Changes to a minibinder against a thioredoxin domain-containing protein

The target is a thioredoxin domain-containing protein from the Patescibacteria group.

Target sequence: MALLEFYGETCPHCVEMMPIIDKLIAEGVAIEKLEVWNNEENAKKMNEVNQNRCPGVPFFLNTKSDQWICGGTDEATLRLWAAGEKIQN

Starting binder sequence: GKEKVLKELEEGAEQYIKFVIKNGKPIKKYPFFSGESAKEYPEVFFEVAERMDEEVERILKENNGKLLSSKELIKIFKKIIKKIVKEKLN

Computed backbone of the complex, before any changes:
């Protein structure tokens, strides 16, 4: 999957993002959600791809464009990220 | 400011401890932080994560692979957090 969201199940900013993420998924955006606070394998995957960019969650990574977002964001920025377009980090 | 950063670091440390005790080992740079301050001061949060990993590794080496209790670990990590915040957030 090209579009990854690393998140924590009880992380407040992650919970805030869920309606936006669900909306994008319902529209056909293929976002893979990886819970990392209770899943060792997903946490290891985040650490492998993170490249020291984000110390926590949520962390959004577009693996084709290498665009990333650390922390909560708005819908407009997330759509640019999903499209591989330029975003400010 | 500093109070919010300290609170967020301590919450992350509590989450980190749950993981470490469950798995019996650190996972390098585990992403337990959440909150607005991690976005503003990522270097502070990364340093805390690194120091917590190093401390867990030291404890395991010195205690024949056995961890301390969660109560003991949080006391140690709170001292680490206060030192780093003082050094980096003047």
């Amino acid at each position: 999957m090209a579009l990854l969201e690393f998140y924590g199940e009880t992380c407040p900013h992650c919970v805030e993002m869920m309606p936006i993420i669900d909306k994008l998924i319902a529209e056909g955006v293929a976002i893979e959600k990886l819970e990392v606070w209770n899943n060792e394998e997903n946490a290891k995957k985040m650490n492998e791809v993170n490249q020291n960019r984000c110390p926590g969650v949520p962390f959004f990574l577009n693996t084709k464009s290498d665009q990333w977002i650390c922390g909560g964001t708005d819908e407009a920025t997330l759509r640019l990220w999903a499209a591989g377009e330029k975003i400010q980090n | 400011g500093k109070e919010k950063v300290l609170k967020e670091l301590e919450e992350g440390a509590e989450q980190y401890i749950k993981f470490v005790i469950k798995n019996g080992k650190p996972i390098k740079k585990y992403p337990f932080f959440s909150g607005e301050s991690a976005k503003e001061y990522p270097e502070v949060f990364f340093e805390v994560a690194e120091r917590m990993d190093e401390e867990v590794e030291r404890i395991l080496k010195e205690n024949n692979g056995k961890l301390l209790s969660s109560k003991e670990l949080i006391k140690i990590f709170k001292k680490i957090i206060k030192k780093i915040v003082k050094e980096k957030l003047n």

All structures here, and all verdicts on whether a change strengthens, weakens or preserves binding, are computed rather than measured.

1. With lysine in place of Gln15, tyrosine in place of Phe32 and leucine in place of Phe46 in the binder, the modelled complex seems more loosely bound. Beforehand, Gln15 in the first helix rests on target Trp37, loop residue Phe32 grazes target Trp37 and Pro55, and Phe46 in the second helix covers the target loop from Asn52 to Pro55. The variant cannot be placed reliably on the target, so its contacts offer no explanation. The starting design remains the parent sequence, the one on which the next changes are made.

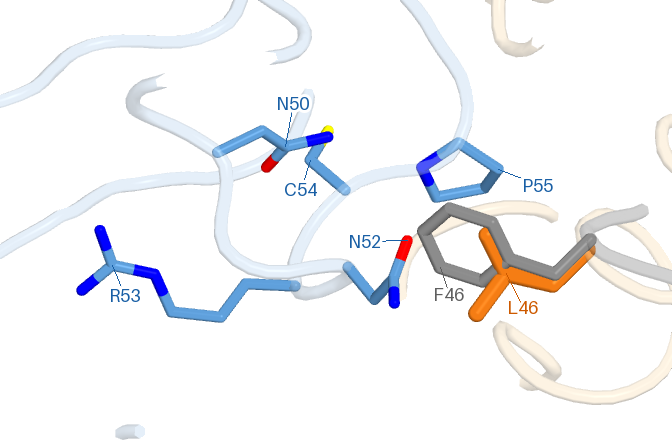
Leucine in place of Phe46 beside target Asn50 and Asn52 to Pro55, with the old side chain in gray, the new one in orange and target residues in blue. Only one of the repeated predictions is pictured each time, with dashes for its possible hydrogen bonds; the text counts only contacts that most of the models share.

2. Relative to the parent sequence, phenylalanine in place of Ala38 is predicted to favor complex formation. From its position in the binder's loop, alanine reaches only target Pro55, whereas the ring also lies against Cys54, Gly56, Cys70 and Gly71. Glycines leave their backbone accessible, and a large nonpolar side chain probably gains by covering that surface. Phe38 is carried forward.

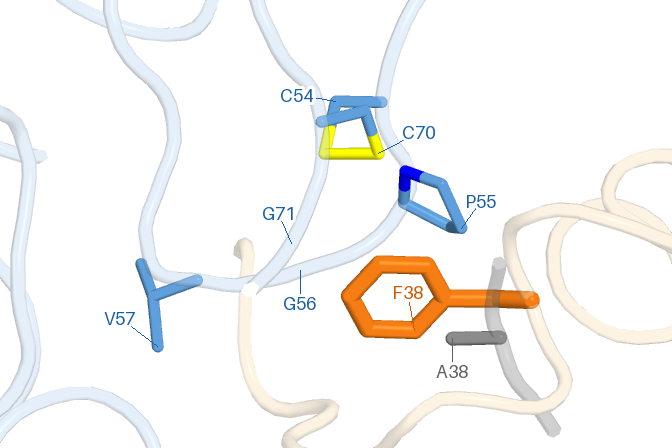
Phenylalanine in place of Ala38, with target Cys54 to Val57, Cys70 and Gly71.

3. Valine in place of Phe46 appears strongly detrimental to predicted binding. Phenylalanine spans target Asn52, Arg53, Cys54 and Pro55, while valine keeps no lasting contact with the target. The hydrogen bond from binder Lys29 to target Asn52 also disappears. Since valine is nonpolar too, the likely problem is that its short, branched side chain lacks the ring's reach and flat face. Phe46 stays.

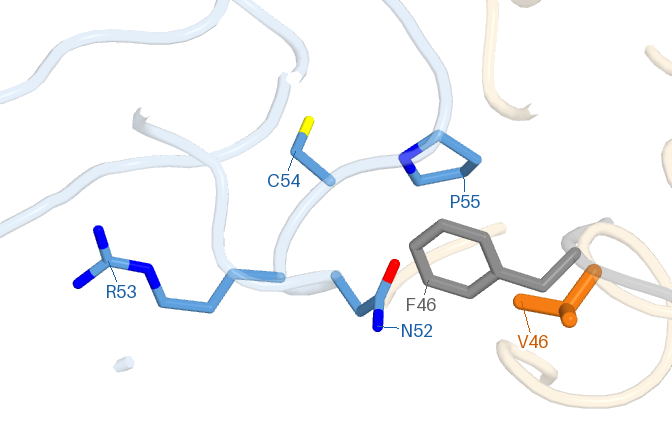
Valine in place of Phe46, with target Asn52 to Pro55.

4. The variant with tyrosine in place of Gln15 shows poorer predicted binding. Tyrosine rests on target Trp37, as glutamine does, and adds a hydrogen bond to that residue's backbone. These contacts do not explain the loss, a reminder that an extra hydrogen bond need not improve an interface. The change is dropped.

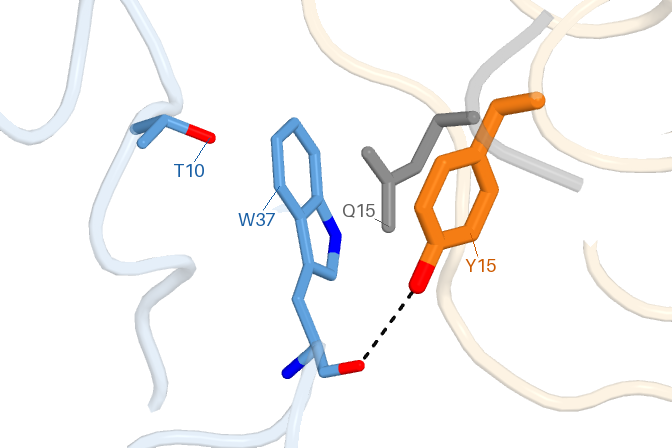
Tyrosine in place of Gln15, with target Thr10 and Trp37.

5. With aspartate in place of Glu36 and methionine in place of Phe38, the binder's predicted affinity climbs. In the binder's loop, Glu36 simply leans on target His13, whereas the shorter aspartate hydrogen-bonds to it, perhaps because its carboxylate sits at a better distance. Methionine covers much the same target patch as phenylalanine, trading Gly71 for Val57, as befits a flexible nonpolar side chain. Their contributions cannot be separated here, and both enter the parent sequence.

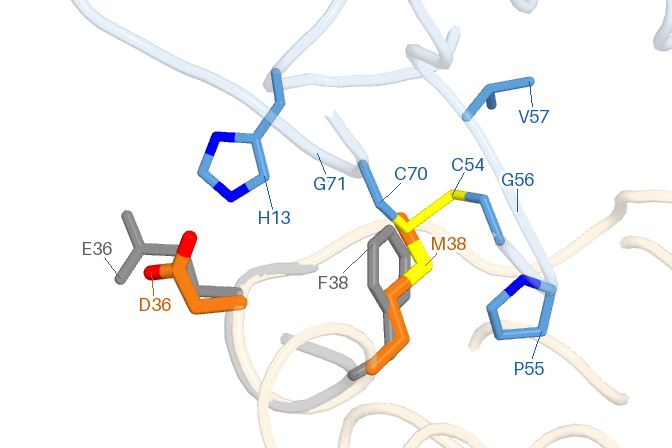
Methionine in place of Phe38 and aspartate in place of Glu36, with target His13, Cys54 to Val57, Cys70 and Gly71.

6. The change is glutamine in place of Tyr30, and the modelled hold on the target is neither noticeably tighter nor looser. This loop tyrosine hydrogen-bonds to the backbone of target Trp37 and lies against Trp37 and Ala43. Glutamine only brushes target Asn47 and Pro55. Giving up those contacts at so little cost suggests that the tyrosine brings little net benefit. The parent sequence keeps Tyr30.

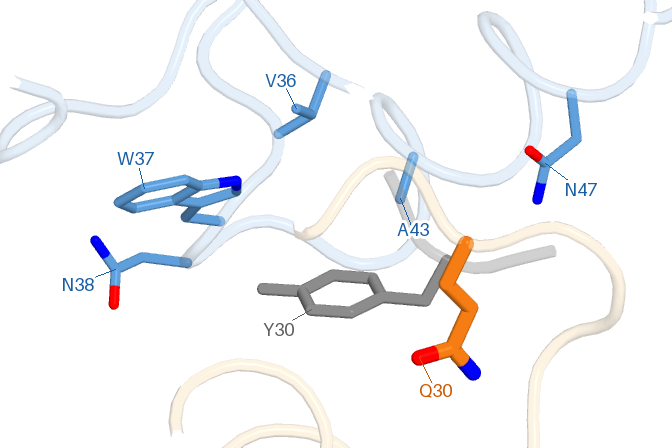
Glutamine in place of Tyr30, with target Val36 to Asn38, Ala43 and Asn47.

7. With leucine in place of Pro31 and lysine in place of Phe46, the computed complex seems more loosely bound. Loop position 31 keeps its backbone hydrogen bond to target Trp37 and its contact with Met46, but exchanges target Val36 and Gly56 for Ala43 and Asn47. Lysine replaces the ring's broad coverage with a hydrogen bond to the backbone of target Asn52. Binder Lys29 and Tyr30 lose hydrogen bonds, although Lys25 gains a salt bridge to target Glu40. Trial 3 makes the missing ring a plausible cause, and neither change is kept.

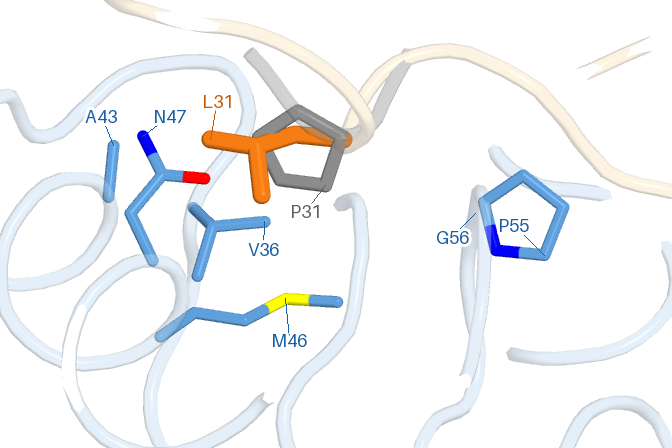
Leucine in place of Pro31, with target Val36, Ala43, Met46, Asn47, Pro55 and Gly56.

8. Relative to the parent sequence, phenylalanine in place of Tyr30, tyrosine in place of Phe45 and lysine in place of Phe46 are predicted to strongly disfavor complex formation. Phe30 still touches target Trp37 and Ala43 but lacks the hydroxyl for a hydrogen bond, and Tyr45 in the second helix stays on target Pro55. Lys46 engages only target Asn52, while binder Lys29 loses its bond to that residue and binder Met38 leaves target Cys54. Losing Phe46 is again a reasonable suspect, though the other changes may contribute. All are discarded.

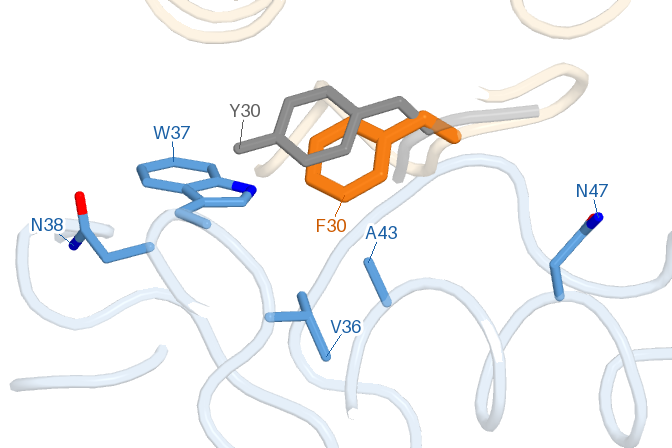
Phenylalanine in place of Tyr30, with target Val36 to Asn38, Ala43 and Asn47.

9. Alanine in place of Lys29, proline in place of Ser34 and glutamine in place of Met38 together appear highly detrimental to predicted binding. The binder adopts a different pose. Position 29 trades hydrogen bonds with target Asn47 and Asn52 for glancing contacts elsewhere, position 34 leaves target Cys11 and Trp37, and position 38 leaves the target patch around Pro55 and Cys70. Proline may distort the loop, and polar glutamine may suit that patch poorly, but neither effect is isolated. The parent sequence stands.

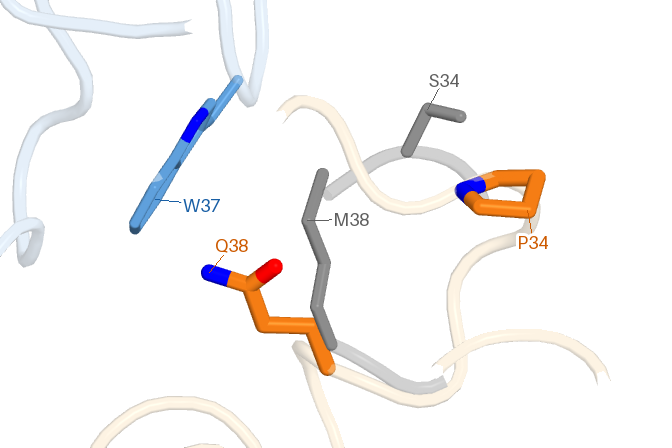
Glutamine in place of Met38 and proline in place of Ser34, with target Trp37 and the old binder laid onto the new pose.

10. The variant with arginine in place of Lys29, histidine in place of Tyr30 and asparagine in place of Phe46 shows poorer computed binding. Arg29 retains the backbone hydrogen bond to target Asn47 but loses the bond to Asn52. His30 gives up target Trp37 and Ala43 and only skims Asn47. Asn46 hydrogen-bonds to the backbone of target Asn52, which seems a poor exchange for the ring's packing. Binder Phe19 and Lys25 gain contacts with target Glu40, but none of the changes is kept.

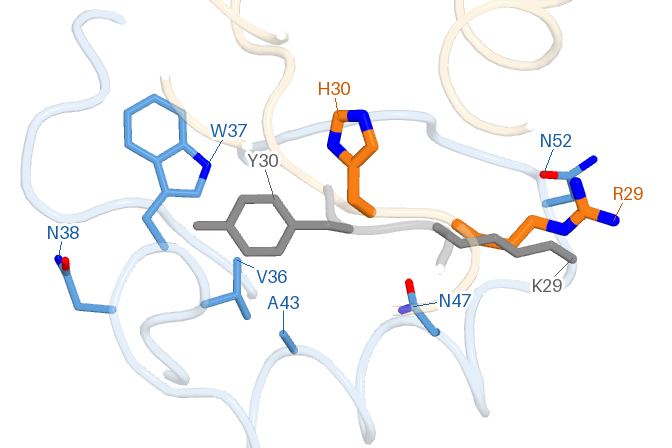
Histidine in place of Tyr30 and arginine in place of Lys29, with target Val36 to Asn38, Ala43, Asn47 and Asn52.

11. With alanine in place of Lys29 and glutamine in place of Tyr30, the expected affinity climbs. Ala29 has no persistent target contact, so the hydrogen bonds to target Asn47 and Asn52 go, and position 30 moves from target Trp37 and Ala43 to Pro55. Elsewhere, binder Phe19 meets target Glu40, binder Lys25 forms a salt bridge with it, and binder Ile27 shifts from Glu40 to target Ala43. Binder Lys28 loses its hydrogen bond to target Asn47, and binder Pro31 leaves target Gly56. Glutamine alone is neutral in trial 6, so alanine or the pairing probably lets the loop settle better. Both are carried forward.

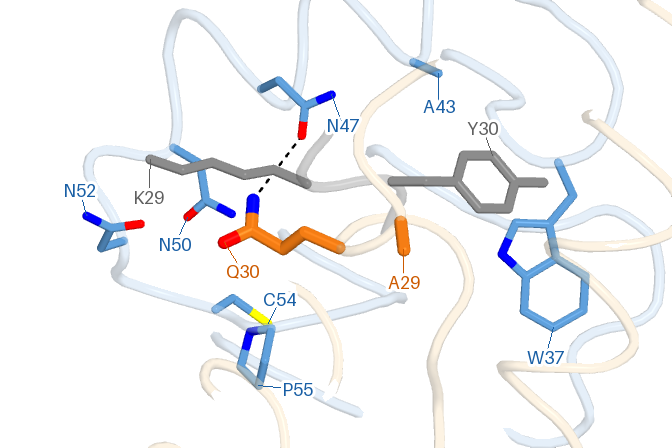
Glutamine in place of Tyr30 and alanine in place of Lys29, with target Trp37, Ala43, Asn47, Asn52 and Pro55.

12. The changes are isoleucine in place of Pro31, phenylalanine in place of Met38 and aspartate in place of Glu43, and the predicted hold is tighter. Ile31 keeps the backbone hydrogen bond to target Trp37 and sits against nonpolar Val36, Ala43 and Met46, where proline touches Met46 and Asn47. In this parent sequence Met38 covers only target Pro55 and Gly56, and phenylalanine adds Cys70 and Gly71. Position 43, in the second helix, makes no lasting contact either way. Binder Gln30 also trades target Pro55 for a backbone hydrogen bond with Gly56. Fuller nonpolar packing is a plausible explanation, though no single change can be credited. All three are kept.

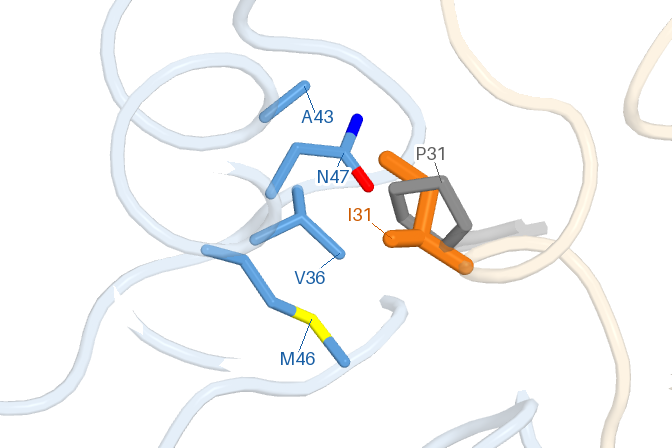
Isoleucine in place of Pro31, with target Val36, Ala43, Met46 and Asn47.

13. With alanine in place of Asp36, the modelled complex seems far more loosely bound. Aspartate both touches and hydrogen-bonds to target His13, while alanine hardly reaches it. A methyl group cannot accept a hydrogen bond from histidine, and because this change comes alone, it is good evidence that the polar contact matters. Asp36 stays.

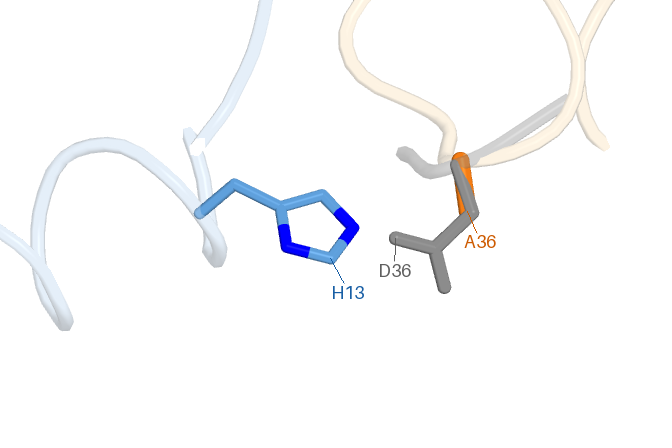
Alanine in place of Asp36, with target His13.

14. Relative to the parent sequence, serine in place of Phe33, arginine in place of Lys39 and tyrosine in place of Phe46 are predicted to strongly disfavor complex formation. Loop residue Phe33 rests on target Pro55 and pairs its backbone with Val57, whereas serine turns to target Cys11 and His13. Arg39 keeps a hydrogen bond to the backbone of target Gly72 and adds one to Cys70. Tyr46 bonds to the backbone of target Asn52 and Cys54 but loses Arg53. The pose shifts, with binder Phe32 and Ser34 now pairing with target Val57. The new hydrogen bonds apparently fail to offset the lost packing, and the changes are dropped.

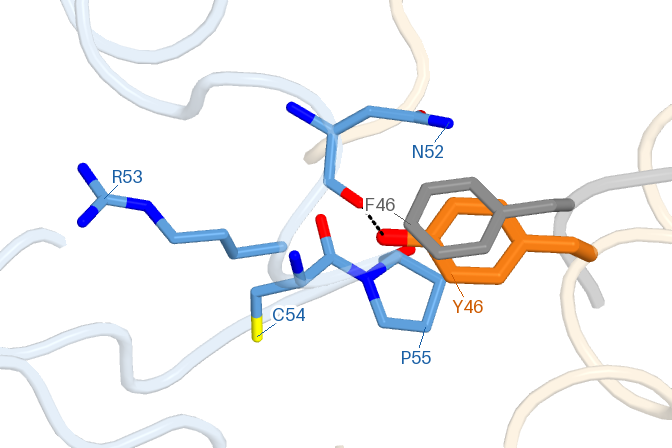
Tyrosine in place of Phe46, with target Asn52 to Pro55.

15. Histidine in place of Gln15 together with tyrosine in place of Phe46 appears very detrimental to computed binding. Histidine stays on target Trp37. Tyrosine again hydrogen-bonds to the backbone of target Asn52 and Cys54 while giving up packing against Arg53 and Cys54, and binder Ile27 loses target Lys44. The hydroxyl may pull the ring out of its preferred position, though histidine could share the blame, since a ring at position 15 also hurts in trial 4. Neither is kept.

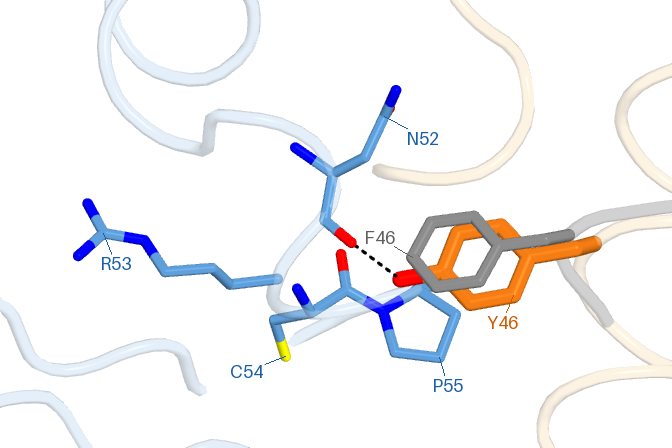
Tyrosine in place of Phe46, beside target Asn52, Arg53, Cys54 and Pro55.

16. The variant with leucine in place of Ile27 and serine in place of Phe38 shows much poorer predicted binding. In the loop, leucine preserves the contacts with target Ala43 and Lys44 and adds Asn47, to which binder Lys28 regains a backbone hydrogen bond. Serine merely grazes target Pro55, leaving Gly56, Cys70 and Gly71 without the ring's cover. That lost packing looks the likelier cause. The parent sequence is unchanged.

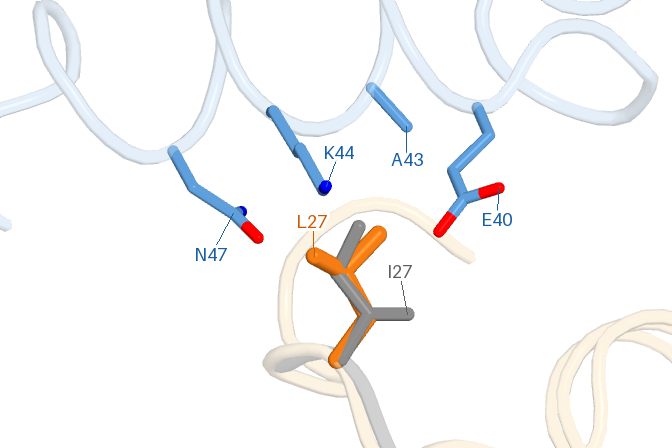
Leucine in place of Ile27, with target Glu40, Ala43, Lys44 and Asn47.

17. With glycine in place of Asp36 and serine in place of Phe38, predicted affinity falls sharply. Glycine loses the hydrogen bond to target His13, and serine again scarcely reaches target Pro55. Binder Ser34 also leaves target Cys11 and Trp37. New hydrogen bonds from binder Gln30 to target Asn52 and from binder Gly35 to target Val57 do not appear to compensate. Trials 2 and 13 suggest that shrinking either side chain is costly, and both changes are discarded.

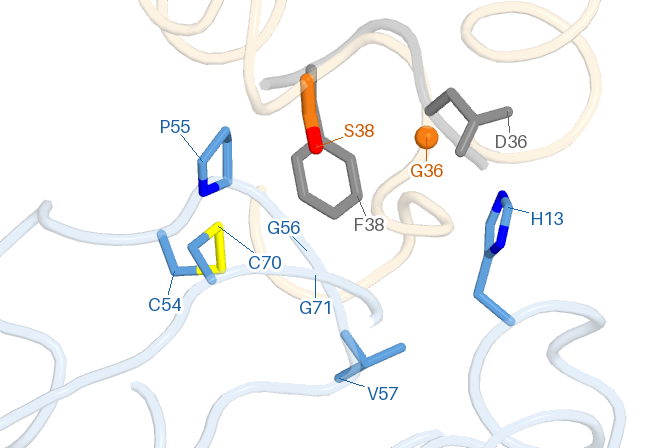
Serine in place of Phe38 and glycine in place of Asp36, with target His13, Cys54 to Val57, Cys70 and Gly71.

18. The changes are tyrosine in place of Phe38 and arginine in place of Lys39, and the modelled hold is much looser. Tyrosine stays on target Cys70 and Gly71 and hydrogen-bonds to the Cys70 backbone, but leaves Pro55 and Gly56. Arginine makes only fleeting contacts, where lysine lies on target Gly71 and bonds to the Gly72 backbone. Satisfying the hydroxyl may draw the ring off target Pro55, although the loss of lysine could matter as much. Neither is adopted.

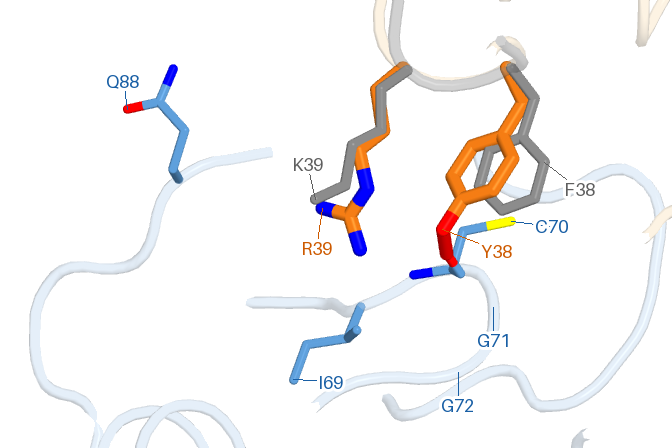
Tyrosine in place of Phe38 and arginine in place of Lys39, with target Ile69 to Gly72 and Gln88, and the old binder laid onto the new pose.

The best design overall comes from trial 12. It differs from the start by Ala29, Gln30, Ile31, Asp36, Phe38 and Asp43, and is predicted to bind far better, with a confidently modelled interface.

Final binder sequence: GKEKVLKELEEGAEQYIKFVIKNGKPIKAQIFFSGDSFKEYPDVFFEVAERMDEEVERILKENNGKLLSSKELIKIFKKIIKKIVKEKLN

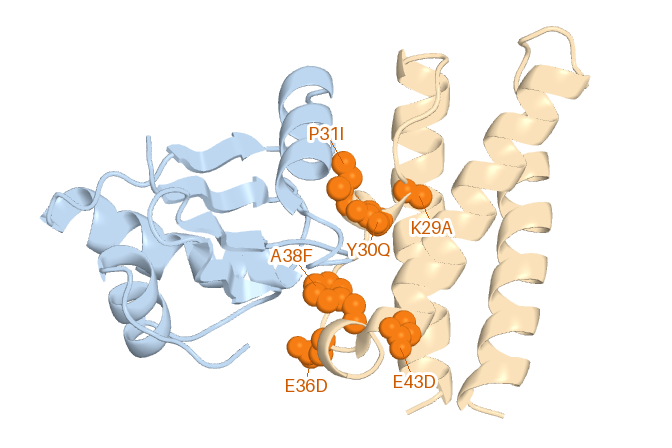
The whole final complex, with the target in pale blue, the binder in pale orange and side chains that differ from the start as orange spheres.

The predictions favor a binder that surrounds target Pro55 with large nonpolar side chains, here Phe33, Phe38, Phe45 and Phe46. The evidence is clearest at positions 38 and 46. Binder position 38 does well with phenylalanine or methionine, which can span target Pro55 to Cys70. Position 46 favors phenylalanine, as every variant replacing it fares worse, although only valine is tested alone. Beside target His13, the preference is for a short hydrogen-bond acceptor, aspartate, at binder position 36.

The favored design also sets nonpolar Ile31 against target Val36, Ala43 and Met46, and anchors its loop through backbone hydrogen bonds to target Trp37, Gly56 and Val57. At the edges, binder Gln15 rests on target Trp37, binder Lys25 pairs with target Glu40, and binder Lys39 reaches target Gly72. Binder positions 29 and 30 do better as alanine and glutamine than with their larger starting residues. The predictions argue against shrinking Asp36, against small or polar side chains at positions 38 and 46, and, from combined changes only, against tyrosine at either of those two sites. Variants that trade broad packing there for a hydrogen bond to the target backbone are consistently predicted to bind less well.